A binder for this PqqD family protein from a Bdellovibrionales bacterium faces a mixed chemical problem. The site's strands display aromatic and aliphatic side chains among polar ones, with backbone groups available for hydrogen bonding and a partly acidic helical surface next door. The greasy parts need covering without stranding their polar neighbours away from water.

The target sequence is: MWKQHKDVVTQENKEGAFLLHMQTGVYFGLDEVGKIIWSQLKNSCNTKDIYEFIASSYNIPIHQAKSDTLEFIQHLQENELIVEEL

The starting design, a 91-residue minibinder, is: SEKKYEQIKGFQKDVLDILMKLQKNPFKDVEPNAEEPVKIDLKEFDKLLKKAMKKHKDVFGNDEDEEEKKRIMRMVEKMKKKIPFIRMKRN

Folding the sequences together gives this model.
């Protein structure tokens, strides 16, 4: 399961979000879909629940949602924006 | 200290808010995982930044933590230049 890193500061609007990791100094923009996924990670969430939600919400094939969601989560992890909770 | 950490966090949140308010359409037409030039009125940004620094004088009003102040301002300067994006693919 994944959760937002406690040291990441977020500001968001309807269109997206800006993130800043206060310890590493990295910062990123997220578009609307990325912000929605980011919001799911405020509480611990597994990747299957995320991509099923995305597939349903955007009416896209589950295989595409899974592939896209896993890649997006990997990018967040690589930049220490999320942490794994067991 | 933990109190100072929360004050720095509050300042950085205000800086992100300034960037978000001053950028025109920052989330449209951005290529996946691209770095986009920041297109904002830098004079207005600096004006709002000065106001935020005065608001957060517990972070900036004392000379004790000059290295931390320098670190904070380096982060701000990077945010003024480019925005790297993490995006979902689009079809």
């Amino acid at each position: 399961m994944w959760k937002q890193h406690k040291d990441v500061v977020t500001q968001e609007n309807k269109e997206g979000a800006f993130l800043l990791h206060m310890q590493t100094g990295v910062y990123f923009g997220l578009d609307e879909v990325g912000k929605i996924i980011w919001s799911q990670l405020k509480n611990s969430c597994n990747t299957k629940d995320i991509y099923e939600f995305i597939a349903s919400s955007y009416n896209i094939p589950i295989h595409q949602a899974k592939s896209d969601t896993l890649e997006f989560i990997q990018h967040l992890q690589e930049n220490e924006l999320i942490v794994e909770e067991l | 200290s933990e109190k100072k950490y929360e004050q720095i966090k509050g300042f950085q949140k205000d800086v992100l808010d300034i960037l978000m308010k001053l950028q025109k359409n920052p989330f449209k037409d951005v290529e996946p995982n691209a770095e986009e030039p920041v297109k904002i009125d830098l004079k207005e940004f600096d004006k709002l930044l000065k106001k935020a620094m005065k608001k957060h004088k517990d972070v900036f009003g004392n000379d004790e933590d000059e290295e931390e102040k320098k670190r904070i301002m380096r982060m701000v300067e990077k945010m003024k230049k480019k925005i790297p994006f993490i995006r979902m693919k689009r079809n």

Every structure and binding outcome here comes from prediction rather than measurement. The starting design lays its first helix across the target's strands and pairs its second strand with the backbone of target Gly29. It serves as the current lead until a trial improves on it.

Trial 1 introduces p.Lys13Asn and p.Met20His into the first helix, and the pair is a large setback for predicted binding. Binder Asn13 adds a hydrogen bond to target Gln11, while His20 bonds to target Asn13 but loses methionine's contact with Ala17. The new polar bonds may not repay the cost of shedding water, though neither substitution can be blamed alone. Both are dropped.

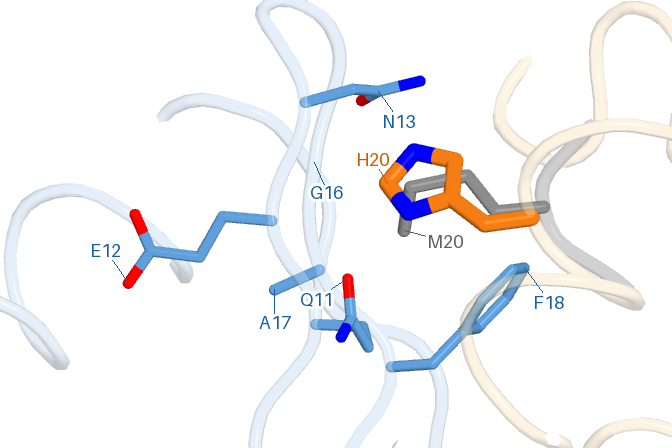
The p.Met20His site, with the old side chain in gray, the new one in orange and target residues, including Asn13, Ala17 and Phe18, in blue. Dashes in these pictures mark polar contacts in a single prediction; the text counts only contacts that most of the models share.

With p.Asp17Asn and p.Phe27Lys in place in trial 2, modelled binding is about the same as for the current lead. Binder position 17 still rests against target Gln11. Lys27, however, gives up the loop phenylalanine's contacts with target Glu15 through Phe18 and Leu30. New packing by binder Met79 and Ile83 might offset that loss. Neither substitution is kept.

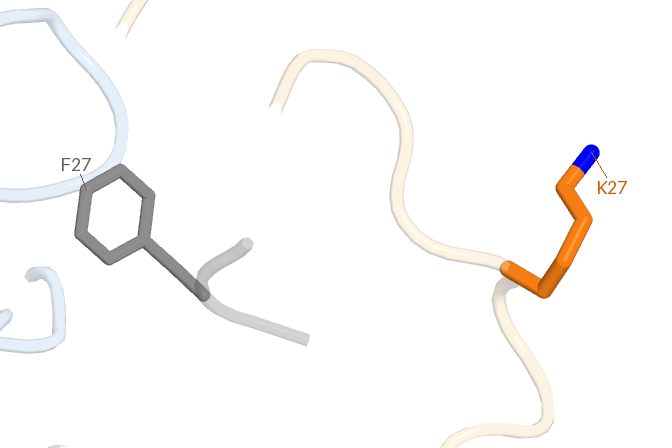
The p.Phe27Lys site, with the old binder laid onto the new pose and no target residue near enough to draw.

In trial 3, p.Gln12Phe and p.Asp29Asn together improve predicted binding. On the first helix, Gln12 touches only target Leu20, whereas Phe12 also reaches Val9 and Met22. An aromatic ring plausibly suits this nonpolar patch better than an amide. Binder loop position 29 has no lasting target contact in either form, but its contribution cannot be separated out. Both substitutions enter the current lead.

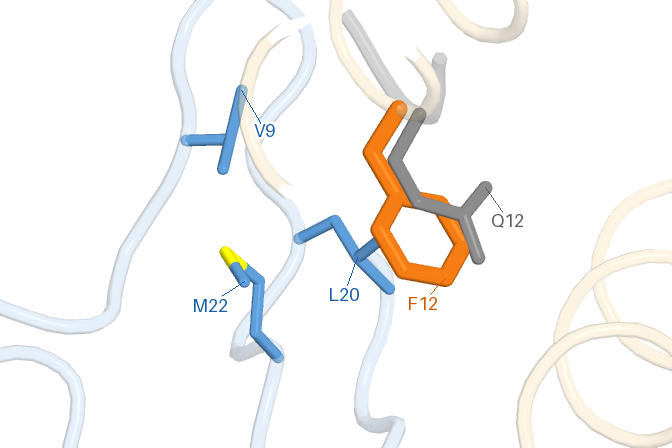
The p.Gln12Phe substitution beside target Val9, Leu20 and Met22.

The p.Lys82Ile variant of trial 4 underperforms the current lead in computed binding. This position in the binder's second strand only grazes target Tyr27 with either side chain, so local contacts explain little. Farther away, binder Phe12 loses target Met22, and Leu16 loses target Thr10 and Tyr27, which may reflect a shift in how the helix sits. Lys82 stays.

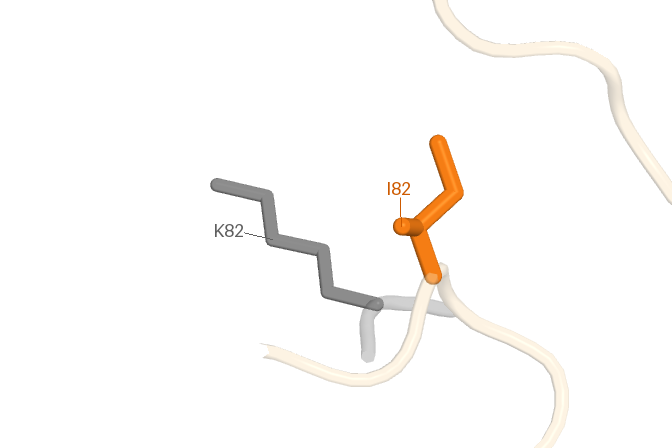
The p.Lys82Ile site, with no target residue close enough to show.

Following p.Met88Pro in trial 5, the target is expected to be bound about as well as by the current lead. In the binder's tail, Met88 reaches target Val33, Ile37, Asp68, Thr69 and Phe72. The compact proline keeps Val33 and Phe72 and adds Gly34, suggesting that methionine's full reach is dispensable. The substitution is not carried forward.

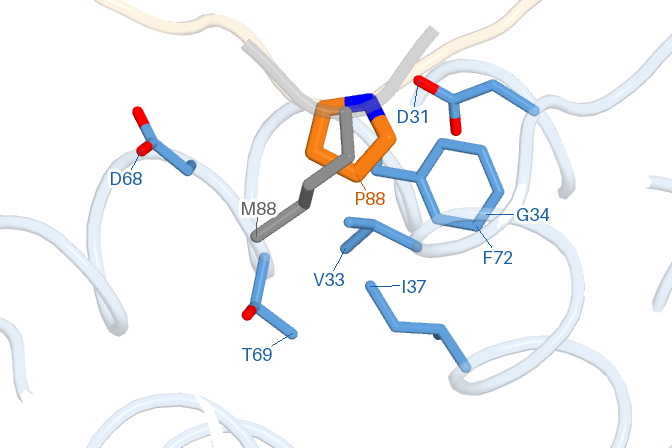
The p.Met88Pro substitution among target residues including Val33, Gly34, Ile37 and Phe72.

Introduced in trial 6, p.Gln23Lys is a neutral change for predicted binding. Gln23, in the loop after the binder's first helix, only brushes target Phe18 and Tyr27, and lysine finds no stable partner. There seems to be little to lose by trading one loosely engaged polar side chain for another. The current lead stands.

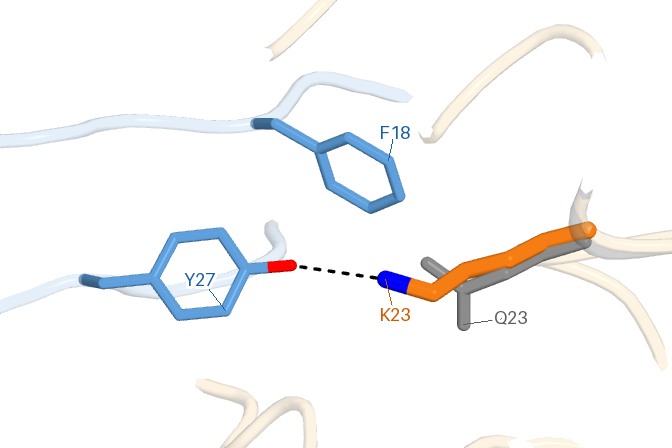
The p.Gln23Lys substitution near target Phe18 and Tyr27.

With p.Arg90Lys in place in trial 7, computed binding roughly matches that of the current lead. Near the binder's C terminus, arginine has just a glancing contact with target Val33, and lysine has no persistent one. Keeping the positive charge at such a peripheral position probably changes little. Arg90 is retained.

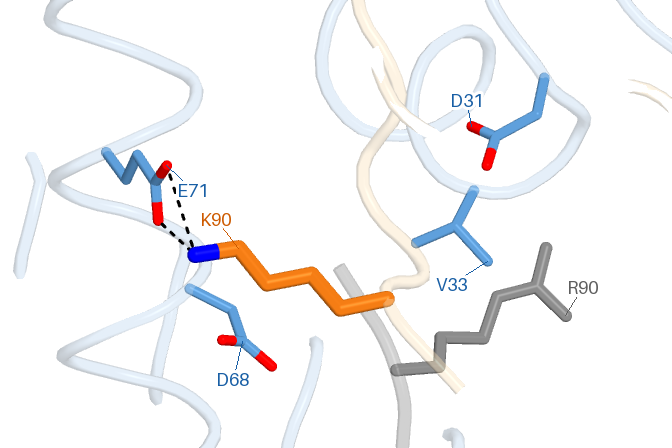
The p.Arg90Lys substitution with target Asp31, Val33, Asp68 and Glu71.

In trial 8, p.Leu16Ile and p.Met20Asn sharply reduce predicted binding. Binder Leu16 spans target Val9, Thr10, Gln11, Phe18, Leu20 and Tyr27, but isoleucine holds only Gln11 and Phe18. One helical turn along, Asn20 keeps target Phe18 while losing methionine's reach to Gln11, Glu12 and Asn13. Branching closer to the backbone at one position and a shorter, polar side chain at the other probably hollow out the middle of the interface. Their separate costs are unknown, and both are discarded.

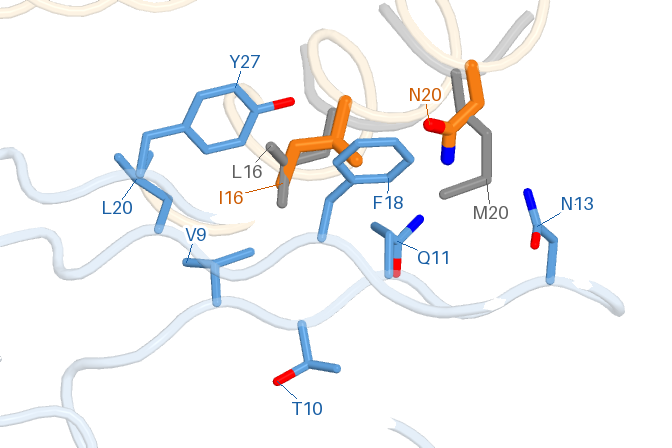
The p.Leu16Ile and p.Met20Asn substitutions facing target residues including Val9, Gln11, Phe18 and Tyr27.

Trial 9's variant, carrying p.Lys9Pro and p.Phe12Met, falls short of the current lead in modelled binding. Binder Lys9 lies against target Met22, which proline only skims. Met12 keeps target Leu20 and Met22 but misses Val9, and binder Tyr5 loses its hold on target Asp7 and Met22. Proline lacks the backbone hydrogen that a helix uses for bonding and may disturb this end of the helix, although losing the ring could also matter. Neither is kept.

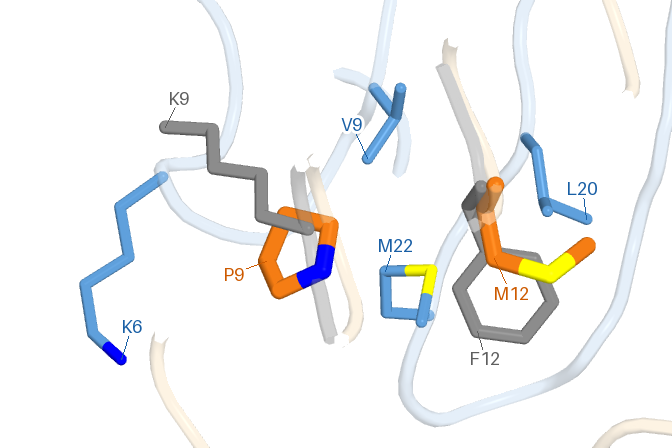
The p.Lys9Pro and p.Phe12Met substitutions with target Lys6, Val9, Leu20 and Met22.

After p.Asn91Gln in trial 10, the target is predicted to be held about as well as by the current lead. The binder's last residue gains a methylene and settles against target Gln64, which asparagine scarcely reaches. A small contact at a presumably mobile chain end may be worth little, and Asn91 remains.

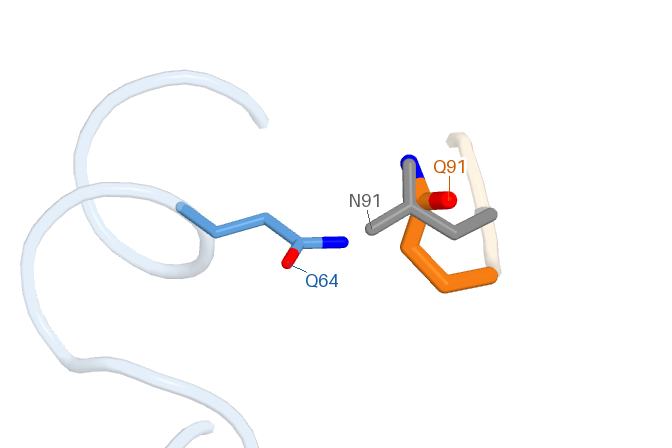
The p.Asn91Gln substitution next to target Gln64.

Introduced into the binder's first strand in trial 11, p.Glu36Val is an improvement for predicted binding. Neither side chain has a steady partner on the target, so the contacts do not explain the gain. Valine generally favors strands and might steady the binder's own fold, but that is conjecture. Val36 joins Phe12 and Asn29 in the current lead.

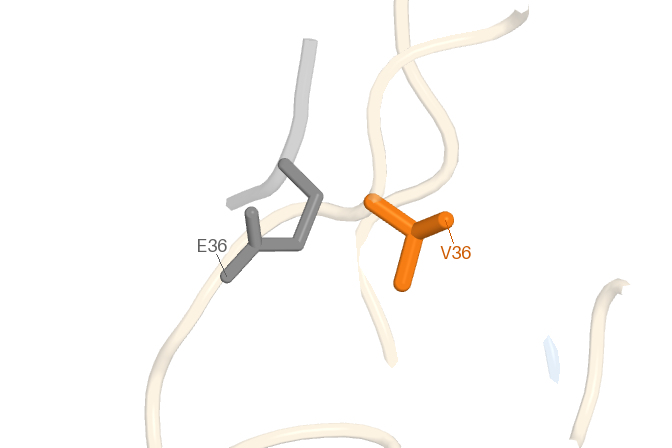
The p.Glu36Val site, with no target residue within drawing distance.

With p.Phe27Glu in place in trial 12, computed binding is weaker than for the current lead. Glutamate keeps none of the ring's contacts with target Glu15 through Phe18 and Leu30, and binder Pro26 also comes away from target Phe18. Lost packing may be only part of the reason, since the Lys27 variant in trial 2 sheds the same ring contacts and holds level. A negative charge could be additionally unwelcome near target Glu15. Phe27 stays.

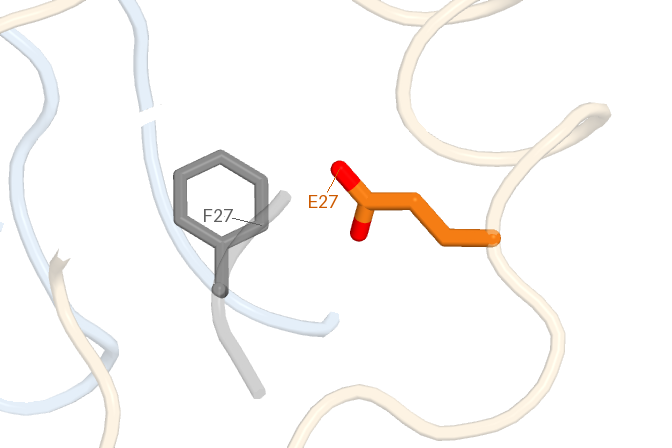
The p.Phe27Glu site, with the old binder overlaid on the new pose and no target residue close enough to show.

In trial 13, p.Lys13Asp and p.Leu16Met lower predicted binding. Binder position 13 trades packing against target Val9 for a backbone hydrogen bond to Gln11. Met16 gains target Leu19 and Leu20 but loses Thr10 and Tyr27. Aspartate lacks lysine's long hydrocarbon stem, and flexible methionine may cost more to fix in place than leucine, so either could contribute. The pair is set aside.

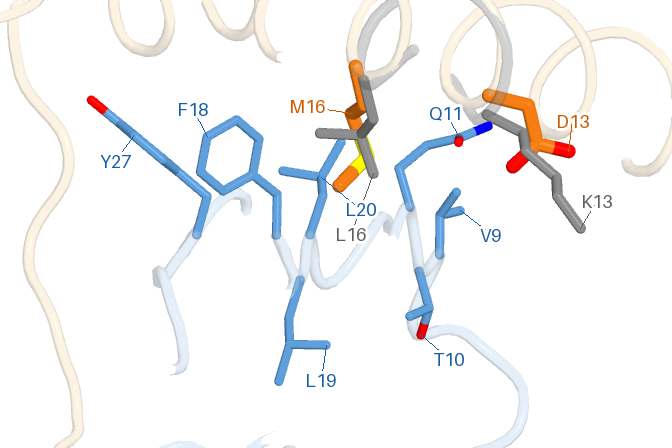
The p.Lys13Asp and p.Leu16Met substitutions with target residues including Val9, Gln11, Phe18 and Leu20.

Trial 14's variant, with p.Phe27Thr and p.Lys89Ile, trails the current lead in modelled binding. The small Thr27 leaves the ring's patch around target Phe18 and Leu30 untouched. In the tail, Ile89 replaces a disengaged lysine, meeting target Val33 and making a backbone hydrogen bond to Asp31, while binder Arg87 loses its salt bridge to that aspartate. The losses appear to outweigh the gains, though the blame cannot be divided. Both are dropped.

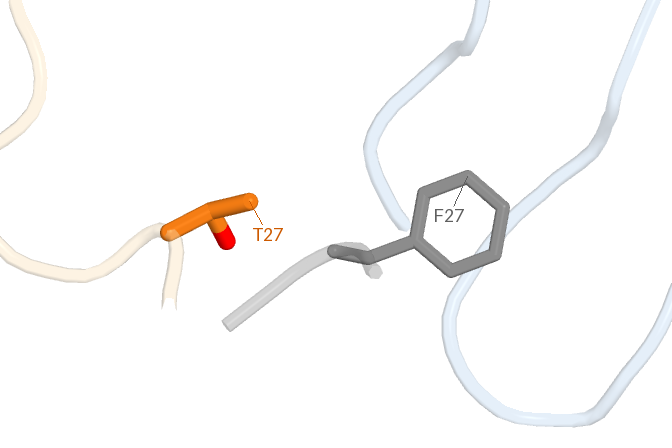
The p.Phe27Thr site, with the old binder superimposed on the new pose and no target residue near enough to draw.

Following p.Gln23Met and p.Pro84Arg in trial 15, the target is expected to be bound better than by the current lead. Binder Met23 rests on target Phe18, where glutamine has no lasting contact. In the second strand, Arg84 preserves proline's contact with target Phe28 and backbone pairing with Gly29, and replaces packing against Tyr27 with a backbone-to-backbone hydrogen bond. Unlike proline, arginine has a backbone NH to donate, so any benefit may owe more to that than to its charge. Either substitution could be responsible, and both are carried forward.

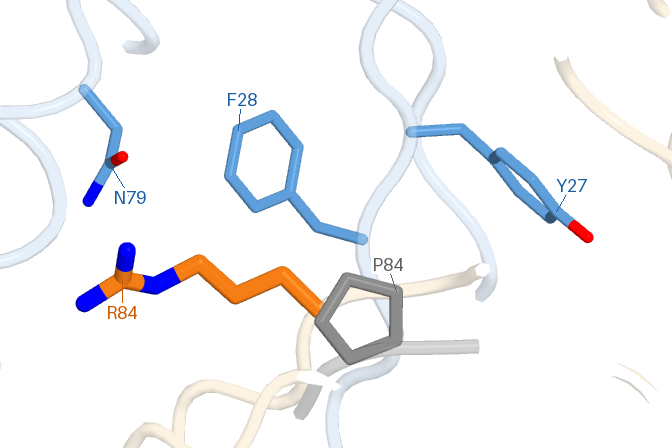
The p.Pro84Arg substitution alongside target Tyr27, Phe28 and Asn79.

Introduced together in trial 16, p.Asn33Ser and p.Met75Gln are neutral for predicted binding. In the binder's first strand, the shorter Ser33 loses asparagine's hydrogen bond to target His75. In its third helix, Gln75 gives up methionine's contact with target Leu20 but bonds to the backbone of Gly25. These exchanges may roughly cancel, and the current lead is unchanged.

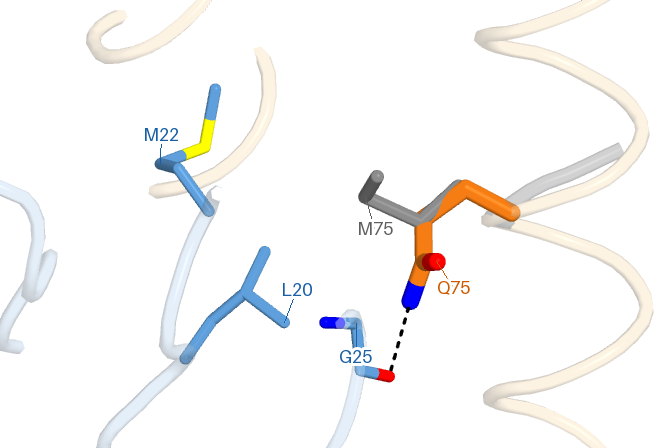
The p.Met75Gln substitution with target Leu20, Met22 and Gly25.

The best design overall comes from trial 15 and carries p.Gln12Phe, p.Gln23Met, p.Asp29Asn, p.Glu36Val and p.Pro84Arg. Its predicted binding is far better than the starting design's, and its interface is modelled with confidence.

Its sequence is: SEKKYEQIKGFFKDVLDILMKLMKNPFKNVEPNAEVPVKIDLKEFDKLLKKAMKKHKDVFGNDEDEEEKKRIMRMVEKMKKKIRFIRMKRN

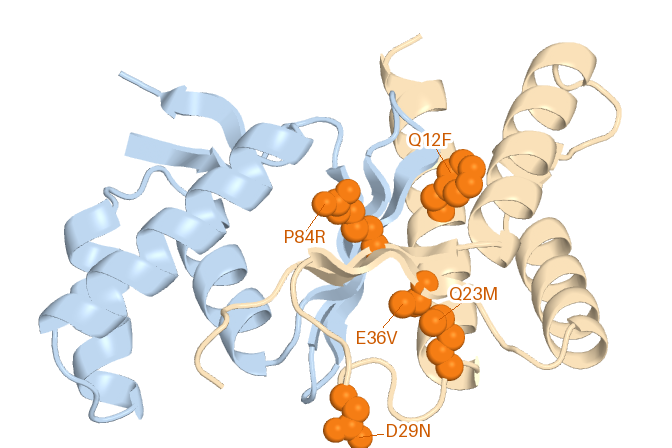
The whole final complex, with the target in pale blue, the binder in pale orange and side chains that differ from the start as orange spheres.

For this target, the predictions favor a hydrophobic helix face and adjoining loop covering the strands. Binder Phe12 sits on target Leu20 and Met22, Leu16 fills the centre, and Met20 and Met23 gather around target Phe18. Lysine suits binder position 13, with its stem along target Val9, and no tested replacement improves on the binder's aromatic Phe27.

They also favor a binder strand paired with target Tyr27 and Gly29, with a backbone donor at position 84 and the nonpolar Ile86 against target Phe28 and Phe72. Valine is preferred to glutamate at binder position 36, away from the interface, while tail positions 88, 90 and 91 tolerate the substitutions tried. The predictions argue against glutamate at binder position 27 and isoleucine at 82. On the evidence of paired substitutions, they also disfavor proline at 9, threonine at 27, reshaping Leu16, and short polar side chains at 13 or 20.